Scientist: The target is the protein component of bacterial ribonuclease P: MSLIDRIRDRDAFVRLRRDGLRVRSAPMWCSFVADSTIAPPQVAFAVSRALGNAVTRNRLRRRLRVILSNADVPNGLFLFGGRPPLGELTFVELEIRVAALLVAAQHARDQP

The starting nanobody, numbered sequentially along its chain, is: EVQLVESGGGVVQPGGSLRLSCAASGFTLSSSDMYWYRQAAGIERELIASIMSSGSIYYVDSVKGRFTISRDNSENTMYLQMNSLRAEDTGLYYCARGVDILVSRGPLSEDDFDYWGQGTLVTVSS

The two are predicted to dock like this:
Amino acid sequence: MSLIDRIRDRDAFVRLRRDGLRVRSAPMWCSFVADSTIAPPQVAFAVSRALGNAVTRNRLRRRLRVILSNADVPNGLFLFGGRPPLGELTFVELEIRVAALLVAAQHARDQP
Amino acid sequence: EVQLVESGGGVVQPGGSLRLSCAASGFTLSSSDMYWYRQAAGIERELIASIMSSGSIYYVDSVKGRFTISRDNSENTMYLQMNSLRAEDTGLYYCARGVDILVSRGPLSEDDFDYWGQGTLVTVSS
């Protein structure tokens, strides 16, 4: 299923900071701005040096992009990040966290 | 109600050992991601070790080979066995439960959202 795109616009990061719905599923989190006019969804990753060396961080970004491209991602803006031991989680453990974040983001978007 | 109670801290000489306990109530410990943190004076809390609900275990490099995290599901208790203790290990040790899901509106924050115990003090000095 799904195309995802990267965030290209600095105003998107301002929207995420100011308006983002924050969802946590430790050790992972995301910020989400629902916006049906942003299709496909645009994503970025906040992967700090605390998560590992450059090899580990690049592998984490690549794995997250694969997971998200196979997931049902709601339209809008996403910033994904986390704390240790995020960089050491298995692919399956990452999938579980991403799925939990996406379900919670969709559920909270649909709440009055 | 969820509660976490740490115990087992104390004063020990360098090279010594301590076993910390984290007794959980109000939830099933093995179904949660569980963490040990420590906080030395003037320093931010530091993740030391974790045991994920899946059973995966993580240690920060500074404690690998010296500390062992484990859990006893029949007692609903997590442990941290600390061997070869060093002065640098001195601090207040907390257990914490990873939040399944927390949703909030507002600016991004690094505030902890896990349930925390009150901490148990470990002092390593000669």
């Amino acid at each position: 299923m799904s195309l995802i795109d990267r965030i290209r616009d600095r105003d998107a990061f301002v929207r995420l900071r100011r308006d983002g719905l924050r969802v946590r599923s430790a050790p992972m989190w995301c910020s989400f701005v629902a916006d049906s006019t942003i299709a496909p969804p645009q994503v970025a990753f906040a992967v700090s040096r605390a998560l590992g060396n450059a090899v580990t961080r690049n592998r984490l970004r690549r794995r997250l992009r694969v997971i998200l491209s196979n997931a049902d991602v709601p339209n809008g803006l996403f910033l994904f990040g986390g704390r240790p031991p995020l960089g050491e989680l298995t692919f399956v453990e990452l999938e579980i966290r991403v799925a939990a974040l996406l379900v919670a983001a969709q559920h909270a978007r649909d709440q009055p | 109600e969820v509660q976490l109670v740490e115990s087992g801290g104390g004063v020990v000489q360098p090279g010594g050992s301590l076993r910390l306990s984290c007794a959980a109530s109000g939830f099933t410990l093995s179904s949660s991601d569980m963490y040990w943190y420590r906080q030395a004076a003037g320093i931010e809390r530091e993740l030391i070790a974790s045991i994920m609900s899946s059973g995966s275990i993580y240690y920060v490099d500074s404690v690998k080979g010296r500390f062992t995290i484990s859990r006893d599901n029949s007692e609903n208790t997590m442990y941290l066995q600390m061997n070869s203790l060093r002065a640098e290990d001195t601090g207040l040790y907390y257990c914490a439960r990873g939040v399944d899901i927390l949703v909030s509106r507002g600016p991004l924050s690094e505030d902890d959202f896990d349930y925390w115990g009150q901490g148990t003090l470990v002092t390593v000095s000669s």

Colleague: All structures and outcomes here come from computation, not measurement.

Scientist: Does the binder edit Arg105Gly, in CDR3, improve binding?

Colleague: No, it is a predicted regression, so the starting design remains the parent. Neither version can be placed reliably on the target, so contacts offer no explanation.

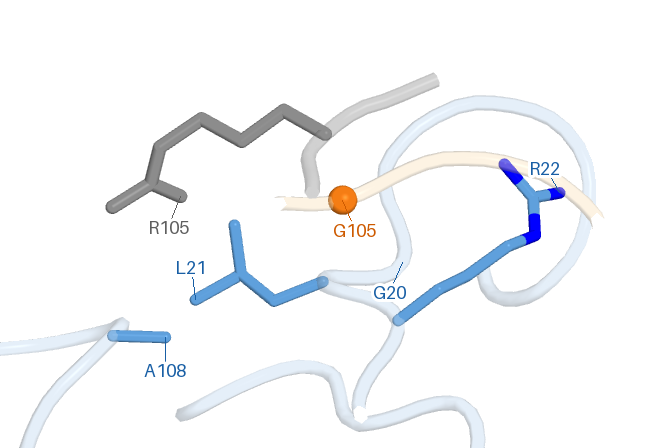
Arg105Gly near target Gly20, Leu21, Arg22 and Ala108, with the old side chain gray, the new one orange and target residues blue. In every panel, a dashed line is a polar contact in that particular model; the discussion ignores those that don't recur across predictions.

Scientist: What's the binding outcome of Leu102Gly, in the same loop?

Colleague: A predicted improvement, and this candidate becomes the parent. The binder now has a defined position, with Gly102 hydrogen-bonded backbone to backbone with Arg24 on a target strand. Glycine's flexibility may help the loop lie along that strand.

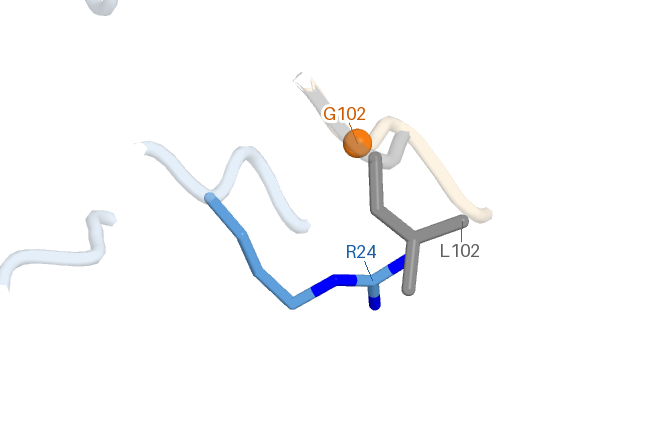
Leu102Gly beside target Arg24.

Scientist: Does the candidate with Gly102Glu, Ser104Val and Leu108His in CDR3 lose affinity?

Colleague: Yes, the predicted loss is large. In the parent, Gly102 and Ser104 pair with the backbone of target Arg24 and Arg22, while Leu108 rests against that same Arg22. The candidate has no dependable binding mode. The edits may disturb the strand pairing, but none can be singled out.

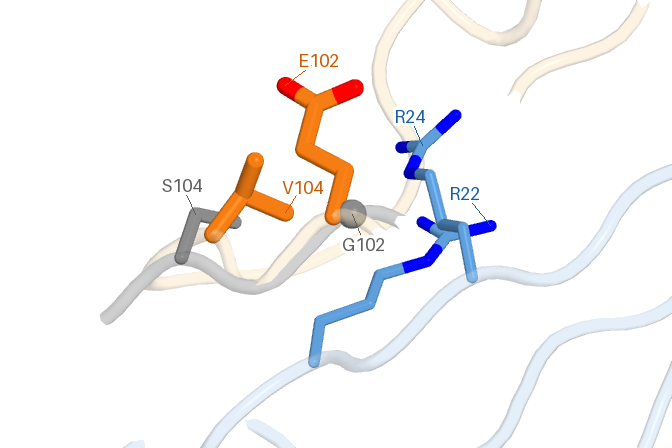
Ser104Val and Gly102Glu with target Arg22 and Arg24.

Scientist: Is the effect of Tyr58Trp in CDR2, with Gly98Leu and Val103Leu in CDR3, positive, negative or null?

Colleague: Strongly negative in the prediction, and the binder's placement becomes uncertain. The parent's Tyr58 lies against target Pro85, Glu88 and Leu89, hydrogen-bonding to Glu93 and the Glu88 backbone. Binder Gly98 grazes target Ala26, and binder Val103 meets target Leu21. Larger side chains may crowd these sites.

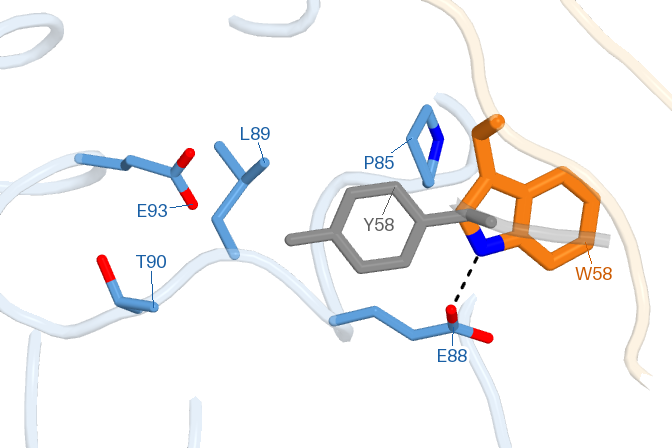
Tyr58Trp with target Pro85, Glu88, Leu89 and Glu93.

Scientist: Do Asp100Pro, Leu108Phe and Phe113Trp, all in CDR3, improve binding?

Colleague: Yes, predicted binding improves, and all three carry forward. Pro100 keeps a backbone hydrogen bond to target Ser25, and Phe108 still leans on target Arg22. The ring at binder position 113 moves from target Arg83 to Arg24. Proline may stiffen the loop and broader rings may cover the arginines better, though their contributions aren't separable.

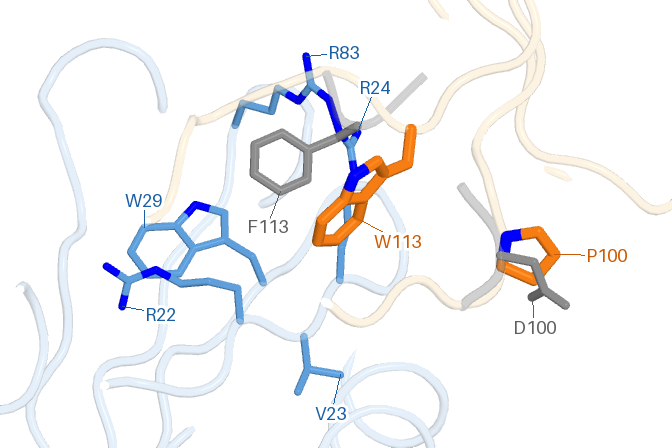
Phe113Trp and Asp100Pro with target Arg22, Arg24, Trp29 and Arg83.

Scientist: What's the outcome of Ile101Glu, Ser104Leu and Phe108Gln in CDR3?

Colleague: A large reduction in predicted binding, with no trustworthy placement. The parent's Ile101 sits against Ala100 and Ala104 on a target helix, while its Ser104 backbone and Phe108 ring engage target Arg22. A charge probably suits that nonpolar helix face poorly, but the other edits may also contribute.

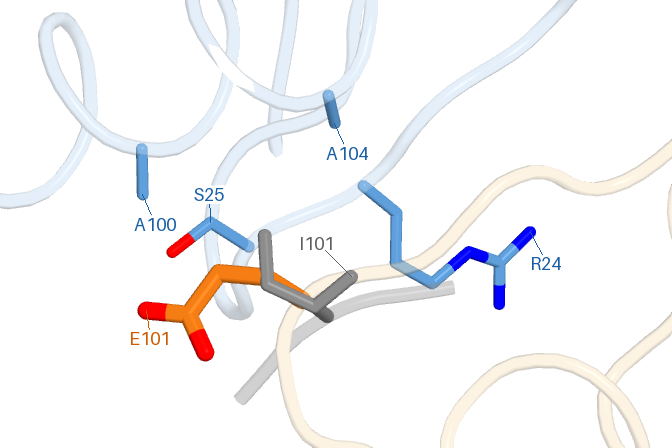
Ile101Glu with target Arg24, Ser25, Ala100 and Ala104.

Scientist: Does the candidate with Gly106Arg and Asp112Glu in CDR3 lose affinity?

Colleague: No, it gains predicted affinity and becomes the parent. Arg106 only brushes the target, as glycine does. At binder position 112, a glancing contact with target Arg24 becomes a backbone hydrogen bond. Binder Val99, Pro107 and Phe108 also gain packing against target Arg24, Arg22 and Val23, respectively, suggesting that the whole loop settles closer.

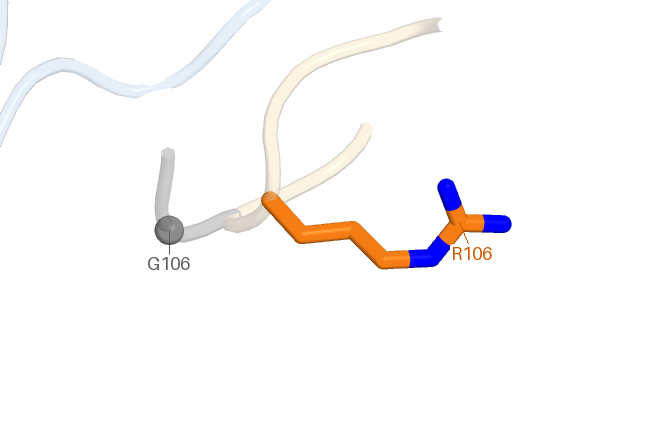
Gly106Arg, with no target residue near enough to draw.

Scientist: Is the effect of Ser32Tyr in CDR1, with Glu112Asp and Trp113Phe in CDR3, positive, negative or null?

Colleague: Negative, by a wide predicted margin. Trp113 spans target Arg24, Ala26, Pro27, Met28, Trp29 and Arg83, whereas Phe113 finds no lasting contact, and binder Met52, Ile101 and Arg105 lose packing too. Asp112 forms a salt bridge with target Arg83, which apparently cannot compensate. Binder position 32 has no consistent partner either way.

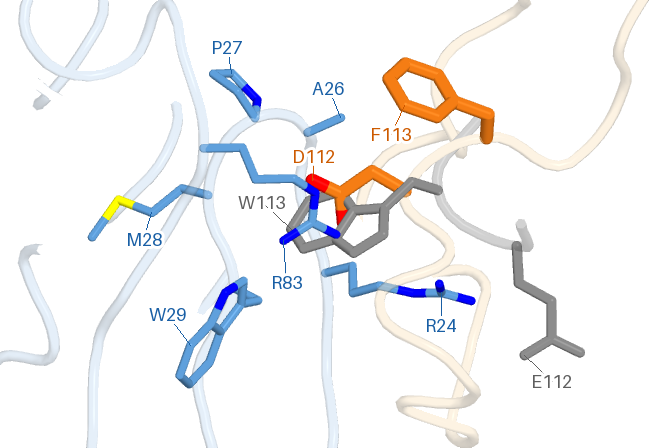
Trp113Phe and Glu112Asp with target Arg24, Pro27, Trp29 and Arg83.

Scientist: Does Tyr35Ile in CDR1, with Ile101Gln and Pro107Tyr in CDR3, represent an improvement?

Colleague: No, a severe predicted regression, leaving no clear binding mode. Each edit alters a packing contact: binder Tyr35 on target Pro85, binder Ile101 on the target's helix alanines, and binder Pro107 on target Arg22. A polar replacement for Ile101 is again a plausible cause, but is not isolated.

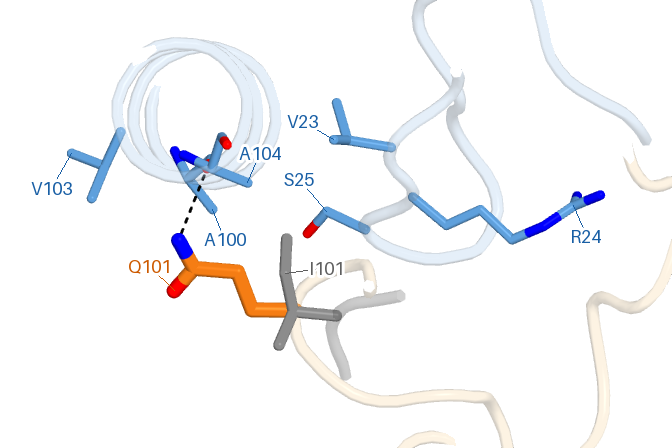
Ile101Gln with target Val23, Ala100, Val103 and Ala104.

Scientist: What's the binding outcome of Ser104Lys alone?

Colleague: A predicted reduction. The backbone pairing with target Arg22 survives, and binder Val103 even gains contact with target Val23, so the contacts don't explain it. Perhaps a positive side chain is unwelcome beside that arginine.

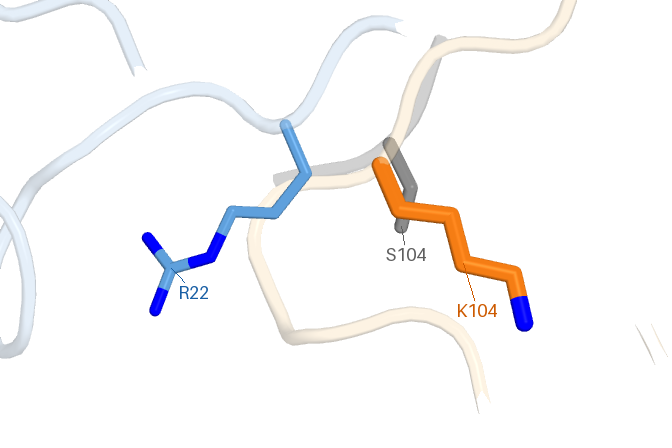
Ser104Lys beside target Arg22.

Scientist: Does Trp113Phe by itself cost affinity?

Colleague: Yes, much predicted affinity is lost. Phenylalanine still reaches target Arg24 and Trp29 but gives up Ala26, Pro27, Met28 and Arg83. Binder Met52, Val99 and Pro107 also lose packing. This single edit suggests that tryptophan's larger ring system both fills its site and steadies the surrounding interface.

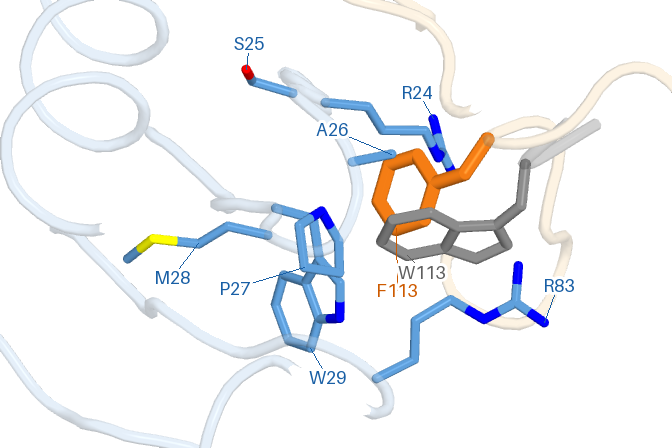
Trp113Phe with target Arg24, Ala26, Pro27, Met28, Trp29 and Arg83.

Scientist: Is Gly102Leu together with Trp113Phe positive, negative or null?

Colleague: It is predicted to be strongly negative. Phe113 retains only target Arg24, and the same supporting contacts disappear. Leu102 keeps the backbone bond to target Arg24, so that bond doesn't require glycine here. Since Trp113Phe alone does so badly, leucine's share is unclear.

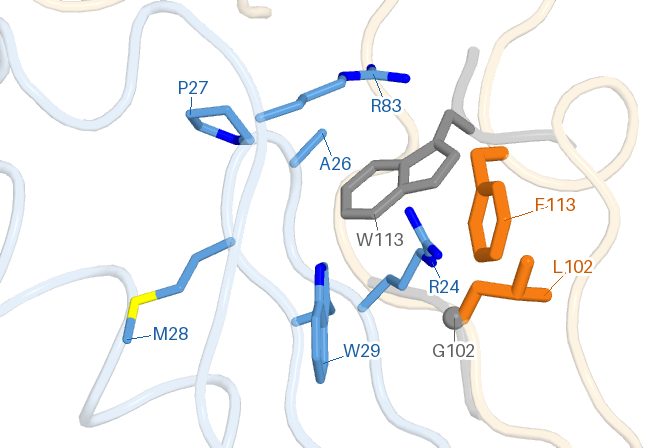
Trp113Phe and Gly102Leu with target Arg24, Pro27, Trp29 and Arg83.

Scientist: Do Ser54Gln and Ser56Arg in CDR2, with Val99Ala in CDR3, improve binding?

Colleague: No, modelled binding falls sharply. Both serines hydrogen-bond to Glu93 on a target helix; Gln54 merely rests against it, while Arg56 forms a salt bridge. Ala99 loses the backbone pairing with target Ala26, and binder Pro100 switches its hydrogen bond from target Ser25 to Arg24. Short polar side chains may fit target Glu93 better, or the cost may lie in CDR3.

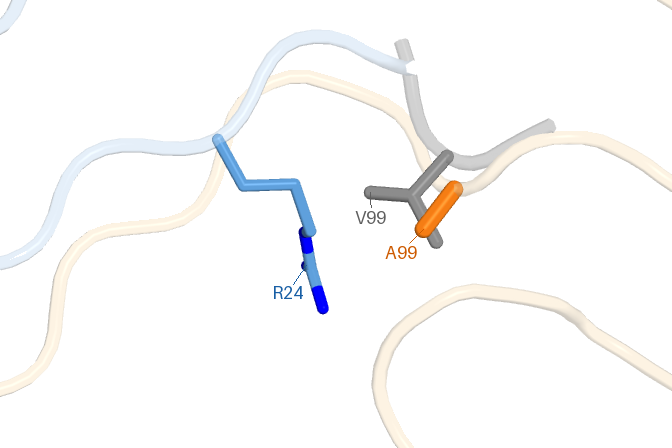
Val99Ala beside target Arg24.

Scientist: What's the outcome of Val99Ile, Ile101Tyr and Gly102Tyr in CDR3?

Colleague: A large predicted reduction. Ile99 only skims target Arg24 and Ala26, losing valine's packing and backbone bond. Tyr101 trades target Ala104 for Val23, and Tyr102 adds packing on target Arg24 while keeping its backbone bond. The combined bulk may stop the loop from seating closely.

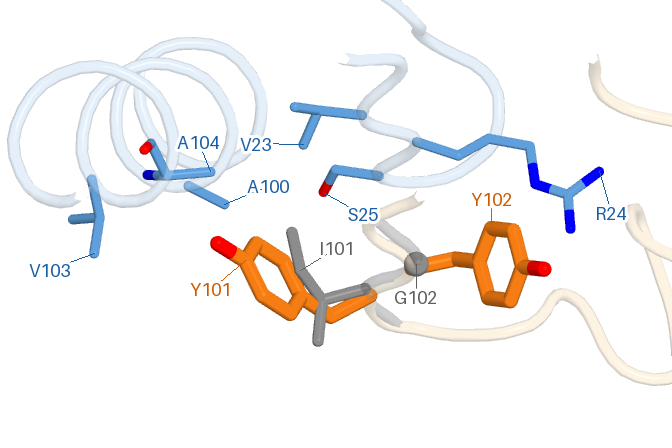
Ile101Tyr and Gly102Tyr with target Val23, Arg24, Ala100 and Ala104.

Scientist: Does the Tyr58His candidate lose affinity?

Colleague: Yes, computed affinity drops. At this CDR2 position, histidine keeps the packing on target Pro85 and Glu88 and adds a hydrogen bond to the latter. The contacts therefore don't account for the loss, though tyrosine's larger ring may cover the patch better.

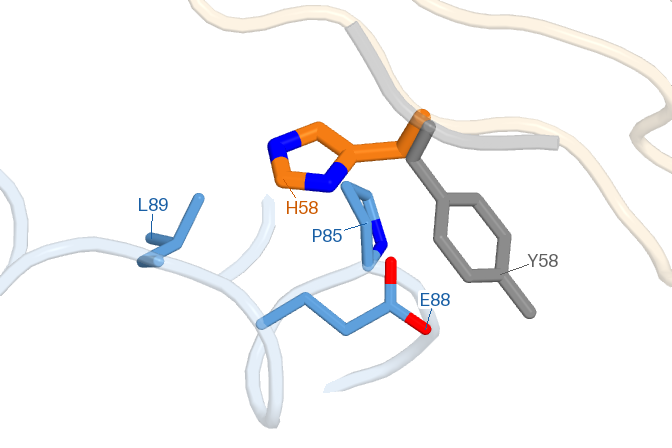
Tyr58His with target Pro85, Glu88 and Leu89.

Scientist: Is the effect of Gly102Ala and Arg105Glu in CDR3 positive, negative or null?

Colleague: Negative, according to the prediction. Ala102 preserves the backbone bond to target Arg24. Arg105 lies against target Leu21, whereas Glu105 makes only faint contact there. Arginine's long side chain may supply useful packing, which would fit Arg105Gly too, but a cost from alanine can't be excluded.

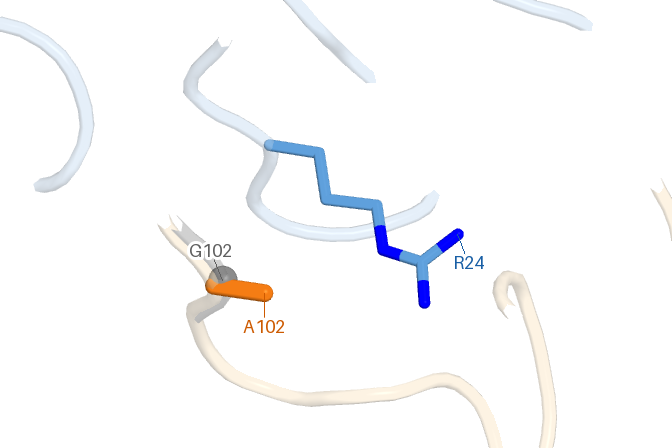
Gly102Ala beside target Arg24.

Scientist: Do Gly98Ala, Glu112Asp and Asp114Tyr in CDR3 represent an improvement?

Colleague: Yes, a predicted improvement, and all three are kept. Tyr114 replaces a salt bridge to target Arg83 with packing, a pairing that suits arginine's flat charged group. Asp112 retains the backbone bond to target Arg24, and Ala98 still only grazes target Ala26. Binder Val99 and Pro100 redirect their backbone bonds to target Arg24, and binder Val103 gains target Val23. No single edit can take the credit.

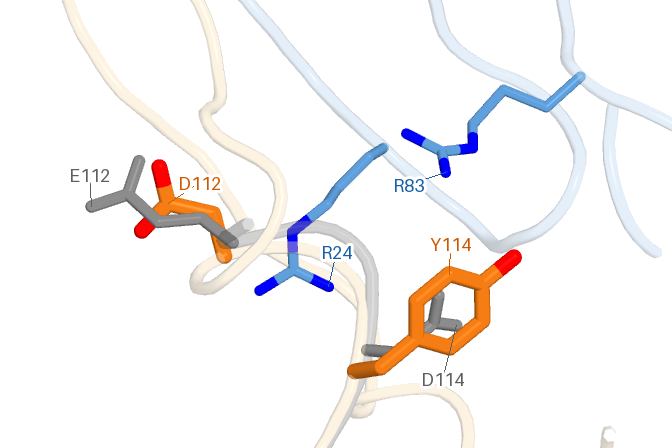
Asp114Tyr and Glu112Asp with target Arg24 and Arg83.

Scientist: Which design is best overall?

Colleague: That candidate, which is predicted to bind far better than the start. It carries Gly98Ala, Asp100Pro, Leu102Gly, Gly106Arg, Leu108Phe, Phe113Trp and Asp114Tyr, with position 112 back to aspartate: EVQLVESGGGVVQPGGSLRLSCAASGFTLSSSDMYWYRQAAGIERELIASIMSSGSIYYVDSVKGRFTISRDNSENTMYLQMNSLRAEDTGLYYCARAVPIGVSRRPFSEDDWYYWGQGTLVTVSS

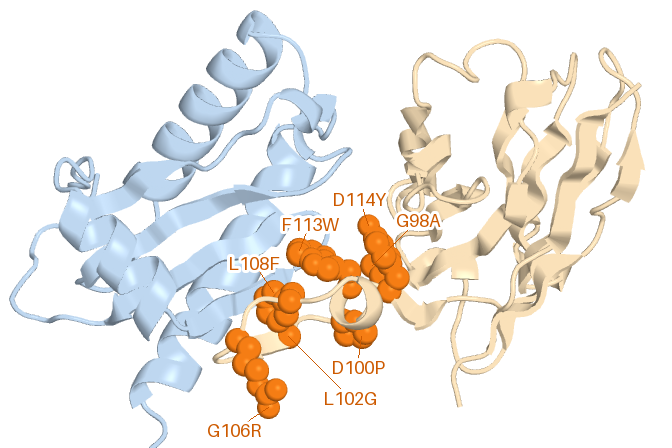
The final complex, with the target pale blue, the binder pale orange and side chains that differ from the start as orange spheres.

Scientist: What does this target want from a binder?

Colleague: The predictions favor a CDR3 that pairs with the target strand at Arg22 and Arg24, through the backbones of small residues, Ser104 and Gly102. Nonpolar packing surrounds that pairing: binder Ile101 meets target Val23, Ala100 and Ala104, while binder Val103 and the long Arg105 side chain cover target Leu21. Binder aromatics Phe108, Trp113 and Tyr114 lie against the target's arginines, with the clearest evidence for tryptophan.

In CDR2, the favored design keeps Tyr58 over target Pro85, Glu88 and Leu89, and short hydrogen-bonding serines at 54 and 56 facing target Glu93. Binder Asp33 and Glu110 form modelled salt bridges to target Arg97 and Arg83, though no edit tests them.

The predictions argue against smaller rings at binder positions 113 and 58, lysine at 104, and removing Arg105. Less certainly, because those edits come in groups, they disfavor polar residues at 101 and added bulk from 99 to 103. An extra hydrogen bond or salt bridge does not by itself promise better predicted binding, especially where packing is lost.